The target is arsenate reductase from Alphaproteobacteria.

Target sequence: MTVTIFHNPNCSTSRNVLQMIRDTGVEPEVVQYLKTGWTVEGLKTLLAEAGLTPREAMRTRGELVGELGLLEDGVSDATILAAMVAHPVLVERPIVRTPKGVVLARPKERVLEVL

Starting nanobody, numbered sequentially along the chain: QVQLVESGGGLVQPGGSLRLSCVASGFTERERQSADMGWFRQAPGKEREGLSRIYGGRTGATSYSDSVKGRFTISRDNAKNTVYLQMNSLKPEDTAVYYCARIRYGHFGPDEAAYWGQGTQVTVSS

Modelled complex:
Amino acid sequence: MTVTIFHNPNCSTSRNVLQMIRDTGVEPEVVQYLKTGWTVEGLKTLLAEAGLTPREAMRTRGELVGELGLLEDGVSDATILAAMVAHPVLVERPIVRTPKGVVLARPKERVLEVL
Amino acid sequence: QVQLVESGGGLVQPGGSLRLSCVASGFTERERQSADMGWFRQAPGKEREGLSRIYGGRTGATSYSDSVKGRFTISRDNAKNTVYLQMNSLKPEDTAVYYCARIRYGHFGPDEAAYWGQGTQVTVSS
């Protein structure tokens, strides 16, 4: 069973979800997206599989989203996606992909839908 | 074009009941199945407050604010792309504009909605 977690080790939810995956006996591929970044096509595909628009997957905490004008009405998905590629921290975490599907595991129990 | 449309508001006597509906359009099927949805309200001169949330996916977990717990019930019908708020034992204090929202995944509170409906008026008066 191939499991990938897009992980931030400084995020407690991301650490908890990683542990939940390991508790099933699976060692996931751990992608530290803050280090590797995103491609436009890769992120677009990942979010589509999760059933999320870029607006829905965007972290709204911090000053960066406001500085970039990303919370304004009418901001396109393409604009948000480009911003996420330029600033990987803008993507909410953790995202988990398995053969059963892709979820944003917030709350952490949502990962169980794809394990 | 993403759109949330509420209906079912109106005038009702104290102790009465109403059922609000929220129909979503413009989302893909996968987006509809994954959506966290919520109901909010705003009384004149007050801040918008969260009332209830239903989580997307298979869990279907629900949560309620203390002010409506036990009286209001959120539910969804994914086949109809509709979320409901059943409101029982209505009080004059429940008078407000009620909004449906699609909540940013993993977020809470009124500032965390990604999409809002236009609202439906509920008035509880004798």

All structures are computed rather than measured, so every effect on binding is a prediction.

## Step 1: E31→Q and S34→A

Relative to the starting design, E31→Q and S34→A in CDR1 are predicted to strengthen the interaction. E31 lies against the target's loop residues G51 and T53, whereas Q31 touches only G51. S34 hydrogen-bonds to the backbone of that glycine, and A34 simply rests against it. These reduced contacts do not explain the gain, and neither mutation can be credited alone. The double mutant becomes the current lead.

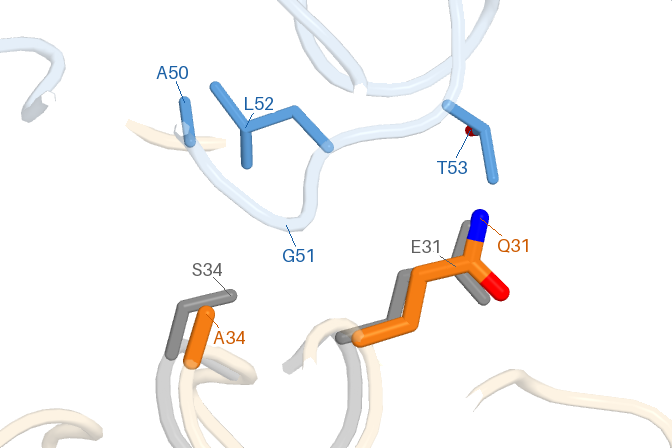
E31→Q and S34→A beside target G51 and T53, with old side chains in gray, new ones in orange and target residues in blue. Here and below, any dashes link polar atoms that lie close in one sampled model; a bond that most other predictions lack is treated as absent in the text.

## Step 2: R104→K and Y115→R

The predicted affinity conferred by R104→K and Y115→R in CDR3 falls far below that of the current lead. R104 hydrogen-bonds to the backbone of target R55, despite their like charges, and contacts target E56 and T60. Y115 hydrogen-bonds to target T53 and leans on the helical R55 and E56. The mutant cannot be placed reliably on the target, so its contacts are unknown, and both mutations are dropped.

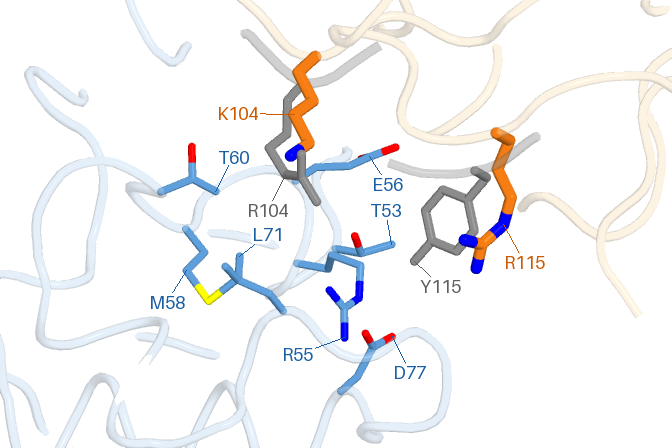
R104→K and Y115→R with target T53, R55, E56 and T60.

## Step 3: T59→F

Against the current lead, T59→F in CDR2 likely wins on binding. The threonine only grazes target E113. The phenylalanine packs against target P107, and its backbone hydrogen-bonds to E113. An aromatic ring suits the nonpolar surface of proline, which may account for the gain. F59 is carried forward.

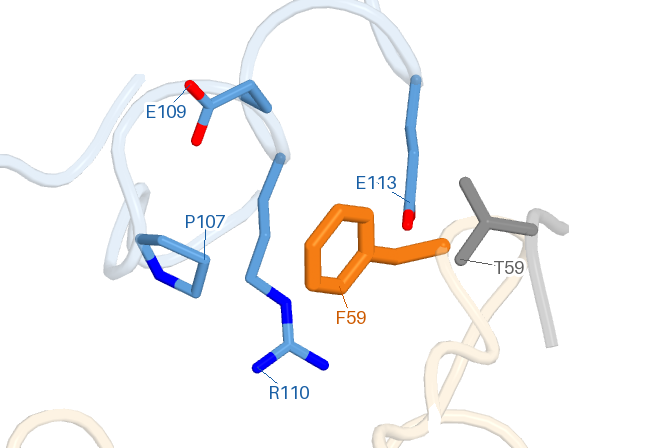
T59→F with target P107, E109, R110 and E113.

## Step 4: Y105→P

In the presence of Y105→P in CDR3, modelled binding appears enhanced. The tyrosine contacts target L52, L104 and R110, while the proline keeps only the two leucines. Its compact ring may fit this hydrophobic patch while restraining the loop, lowering the cost of adopting the bound shape. P105 joins the current lead.

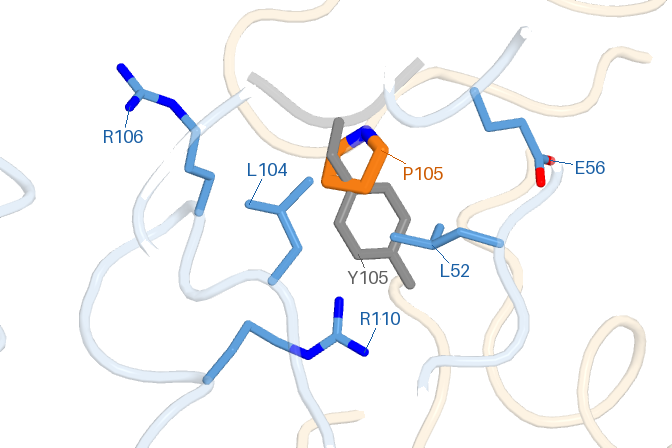
Y105→P with target L52, L104 and R110.

## Step 5: E112→D

E112→D in CDR3 probably makes no difference to predicted binding. The glutamate hydrogen-bonds to target T60, and the shorter aspartate has no lasting contact. The bond therefore seems to contribute little, perhaps because water can replace it. The current lead retains E112.

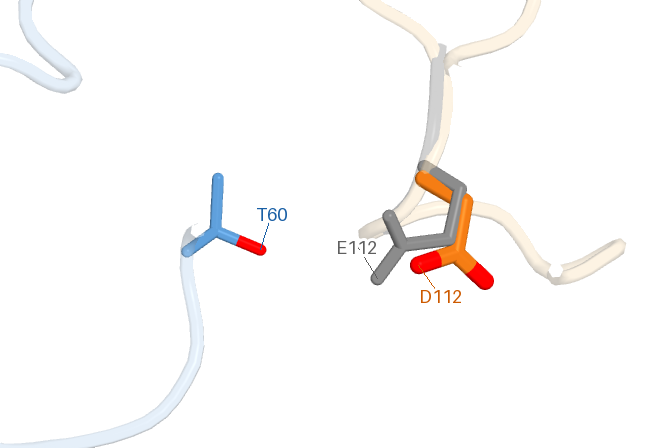
E112→D beside target T60.

## Step 6: A114→S

With A114→S in CDR3, the nanobody is expected to bind far more loosely than the current lead. Both side chains sit against target R55 and E56, and serine adds a hydrogen bond to E56. Elsewhere, however, binder Y115 leaves target R55, and binder F59 loses target P107 and its backbone bond to E113, touching that glutamate instead. A hydroxyl here may shift the binder enough to outweigh the new bond. A114 stays.

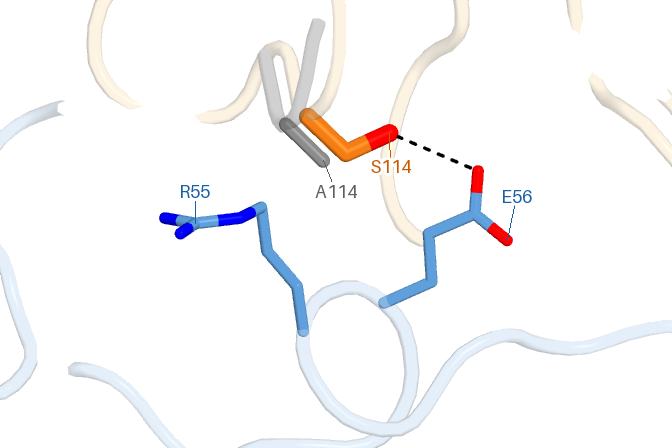
A114→S with target R55 and E56.

## Step 7: G56→L and R104→N

Relative to the current lead, G56→L in CDR2 and R104→N in CDR3 make the computed interaction much weaker. G56 brushes target R110 and E113, but leucine finds no stable partner. N104 keeps target E56 while losing T60 and the bond to the R55 backbone. Binder Y55 and F59 also separate from target P107, and new CDR1 contacts apparently fail to compensate. Either mutation could be responsible, and neither is kept.

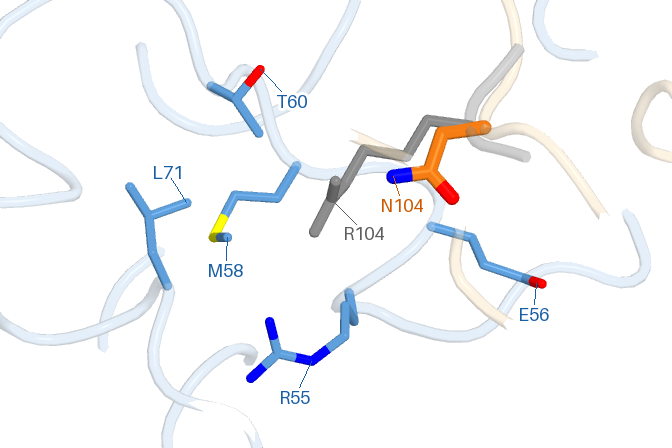
R104→N with target R55, E56 and T60.

## Step 8: G57→S and R104→L

The modelled affinity with G57→S in CDR2 and R104→L in CDR3 trails that of the current lead by a wide margin. Serine loses the glycine's faint contact with target R110 and E113. Leucine touches only target E56, and its side chain cannot hydrogen-bond to the R55 backbone. Both CDR2 aromatics again leave target P107. The pattern suggests that binder position 104 needs arginine's reach and hydrogen-bonding group, although the paired mutations prevent a firm assignment. The current lead is unchanged.

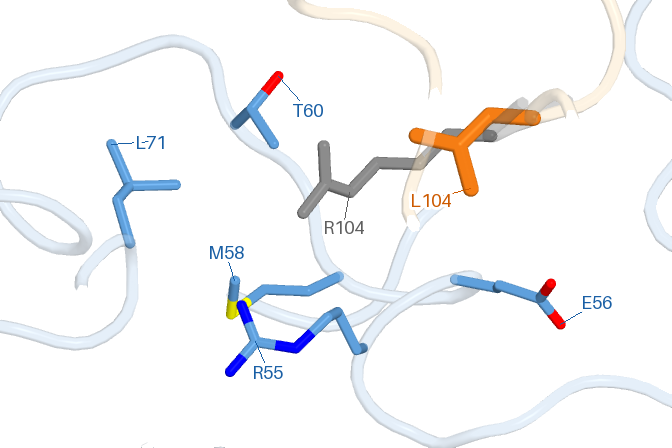
R104→L with target R55, E56 and T60.

## Step 9: G56→Q

Against the current lead, G56→Q is predicted to lose heavily on binding. Glutamine gives up the light contact with target R110 and E113 and forms no persistent replacement. Nearby, binder F59 loses target P107, R110 and its backbone bond to E113. This single mutation suggests that glycine's small size or backbone freedom lets CDR2 settle against the target. G56 is retained.

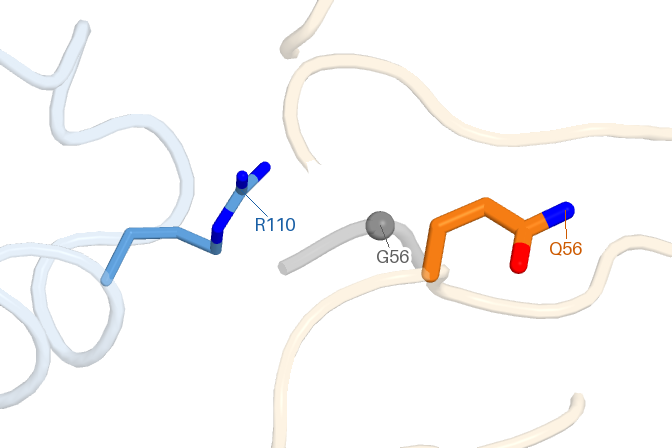
G56→Q beside target R110.

## Step 10: A34→N

With A34→N in CDR1, binding appears stronger in the model. Alanine rests on target G51, whereas asparagine hydrogen-bonds to the helical target residue R110, whose guanidinium group is a good donor for an amide oxygen. Binder H107 also gains a bond to the backbone of target T60, while binder R30 exchanges a bond to target V102 for contact with E49. The new polar contacts plausibly underlie the improvement, and N34 is carried forward.

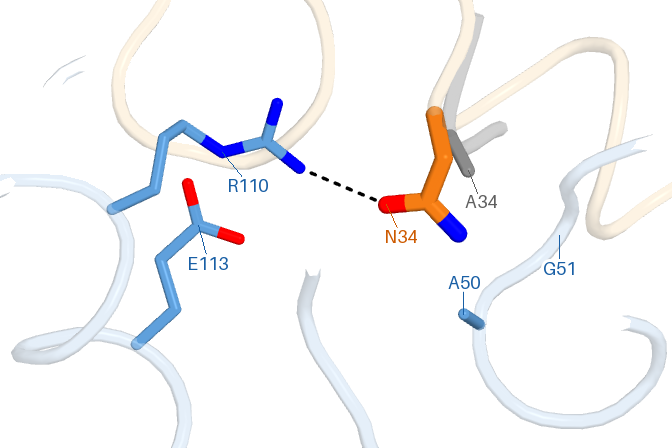
A34→N with target G51, R110 and E113.

## Step 11: Y115→L

Y115→L probably impairs binding, as modelled. The tyrosine hydrogen-bonds to target T53 and lies across T53, R55 and E56, whereas leucine holds none of these contacts. A shorter, wholly nonpolar side chain seems poorly matched to this polar surface. The mutation is discarded.

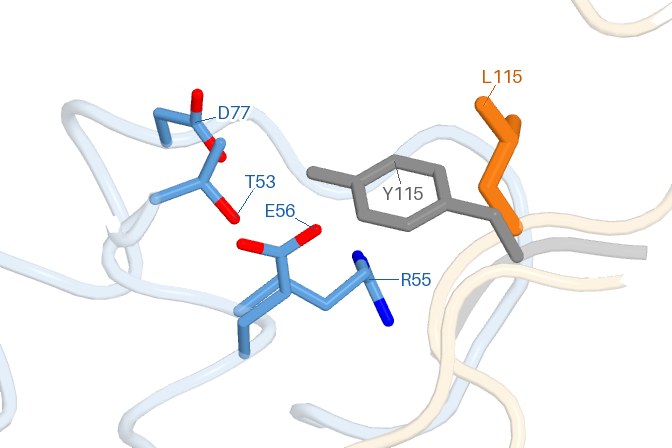
Y115→L with target T53, R55 and E56.

## Step 12: G56→V

The G56→V variant is expected to bind more loosely than the current lead. Valine does not preserve the glycine's marginal contact with target R110 and E113. Binder Y55 and F59 lose target P107, and F59 also loses E109, although CDR3 gains some contacts. As with leucine and glutamine, a side chain here appears to dislodge the neighbouring aromatic packing, so glycine remains.

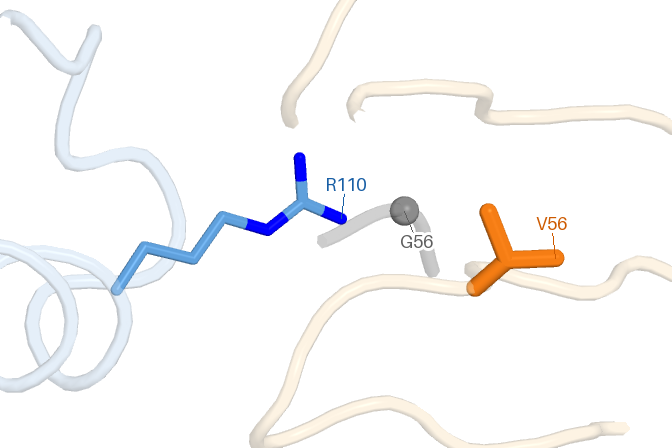
G56→V beside target R110.

## Step 13: Y115→R

Relative to the current lead, Y115→R makes the predicted interaction neither stronger nor weaker. Arginine loses target T53 and E56 but stays against the like-charged R55 and forms a salt bridge with target D77. That bridge may supply the compensation that leucine lacks. The result also points to R104→K as the likelier cause of the loss in step 2, though the background has since changed. Y115 is kept.

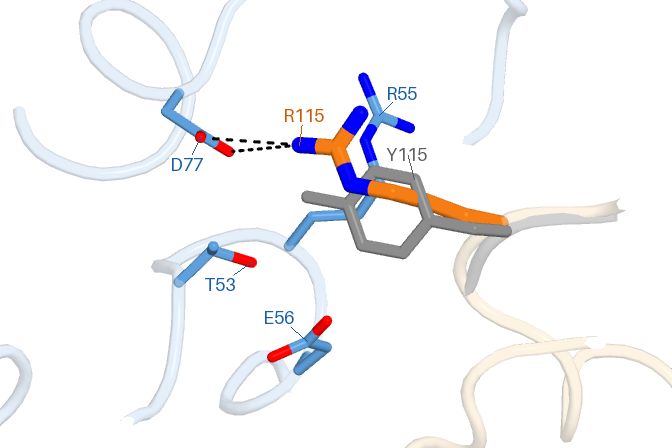
Y115→R with target T53, R55, E56 and D77.

## Step 14: P105→A

The computed affinity conferred by P105→A lags far behind that of the current lead. Proline touches both target L52 and L104, but alanine reaches only L104. Binder H107 also loses its hydrogen bonds and packing with target T60. Since tyrosine and proline each span both leucines, alanine may be too small for the patch, and it may also loosen the loop. P105 stays.

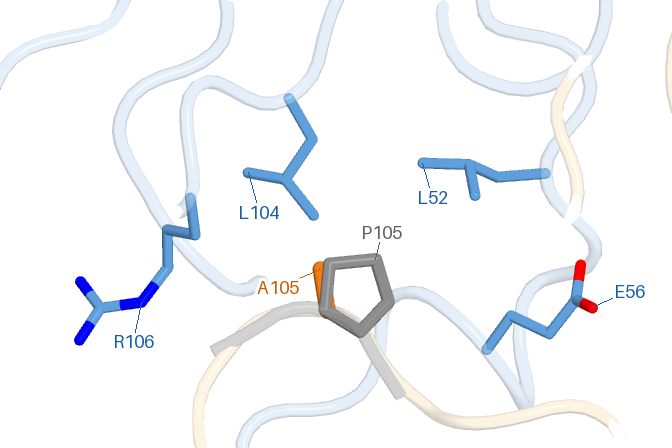
P105→A with target L52, L104 and R106.

## Step 15: Q31→L

Against the current lead, Q31→L likely loses on predicted binding. Glutamine contacts only target G51, and leucine extends this to L52 and T53. The contacts do not explain the loss, but they show that broader packing need not help. Q31 is retained.

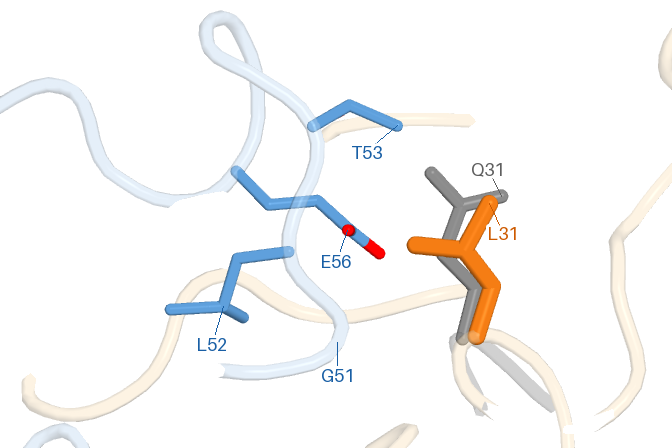
Q31→L with target G51, L52 and T53.

## Step 16: R58→Y and D111→R

In the presence of R58→Y in CDR2 and D111→R in CDR3, modelled binding appears diminished. R58 holds target E113 through packing and hydrogen bonds involving each residue's backbone, whereas tyrosine scarcely reaches it. D111 only skims target T60 and L71, while R111 bonds to the T60 backbone as binder H107 loses its own bond there. Binder F59 also loses its bond to target E113. The weakened hold on E113 is a plausible cause, but the two effects cannot be separated. Neither mutation is adopted.

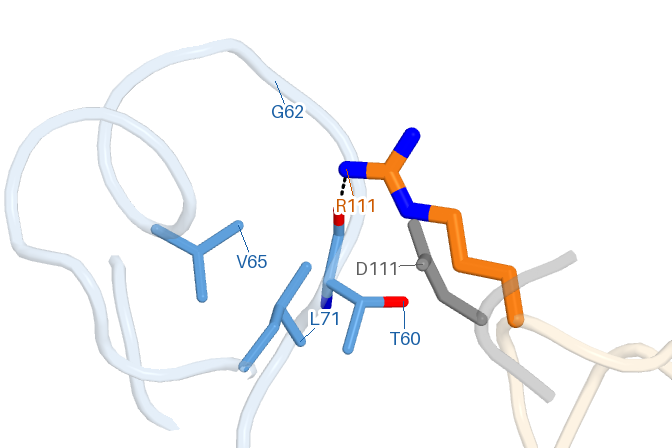
D111→R with target T60, G62, V65 and L71.

## The final design

The best design carries E31→Q, S34→N (by way of alanine), T59→F and Y105→P. Its interface is modelled with confidence, and it is predicted to bind far better than the starting nanobody.

Final sequence: QVQLVESGGGLVQPGGSLRLSCVASGFTERQRQNADMGWFRQAPGKEREGLSRIYGGRFGATSYSDSVKGRFTISRDNAKNTVYLQMNSLKPEDTAVYYCARIRPGHFGPDEAAYWGQGTQVTVSS

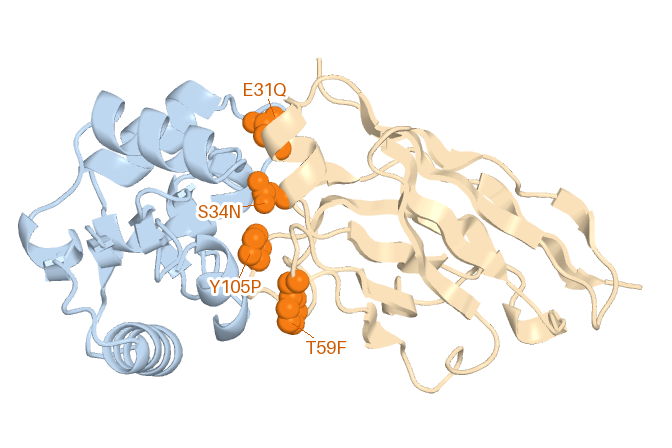
The final complex, with the target in pale blue, the binder in pale orange and side chains that differ from the start as orange spheres.

## What the predictions favor

Around target P107, R110 and E113, the predictions favor aromatic packing beside polar partners. Binder Y55 and F59 cover the proline, N34 and D36 engage the arginine by a hydrogen bond and a salt bridge, and R58 holds the glutamate. Glycine at binder position 56 appears to permit this arrangement.

In CDR3, they favor proline at 105 against target L52 and L104, with binder H107 bonded to target T60. Along target R55 and E56, the binder's R102 supplies a salt bridge, alanine is preferred to serine at 114, and either tyrosine or arginine serves at 115. Arginine also seems preferred at binder position 104, though only paired mutations support this.

In the binder, the predictions disfavor larger residues at 56, alanine at 105 and leucine at 31 or 115. They also caution against accepting a new local contact at the expense of the aromatic packing on target P107, whose loss consistently accompanies weaker predicted binding.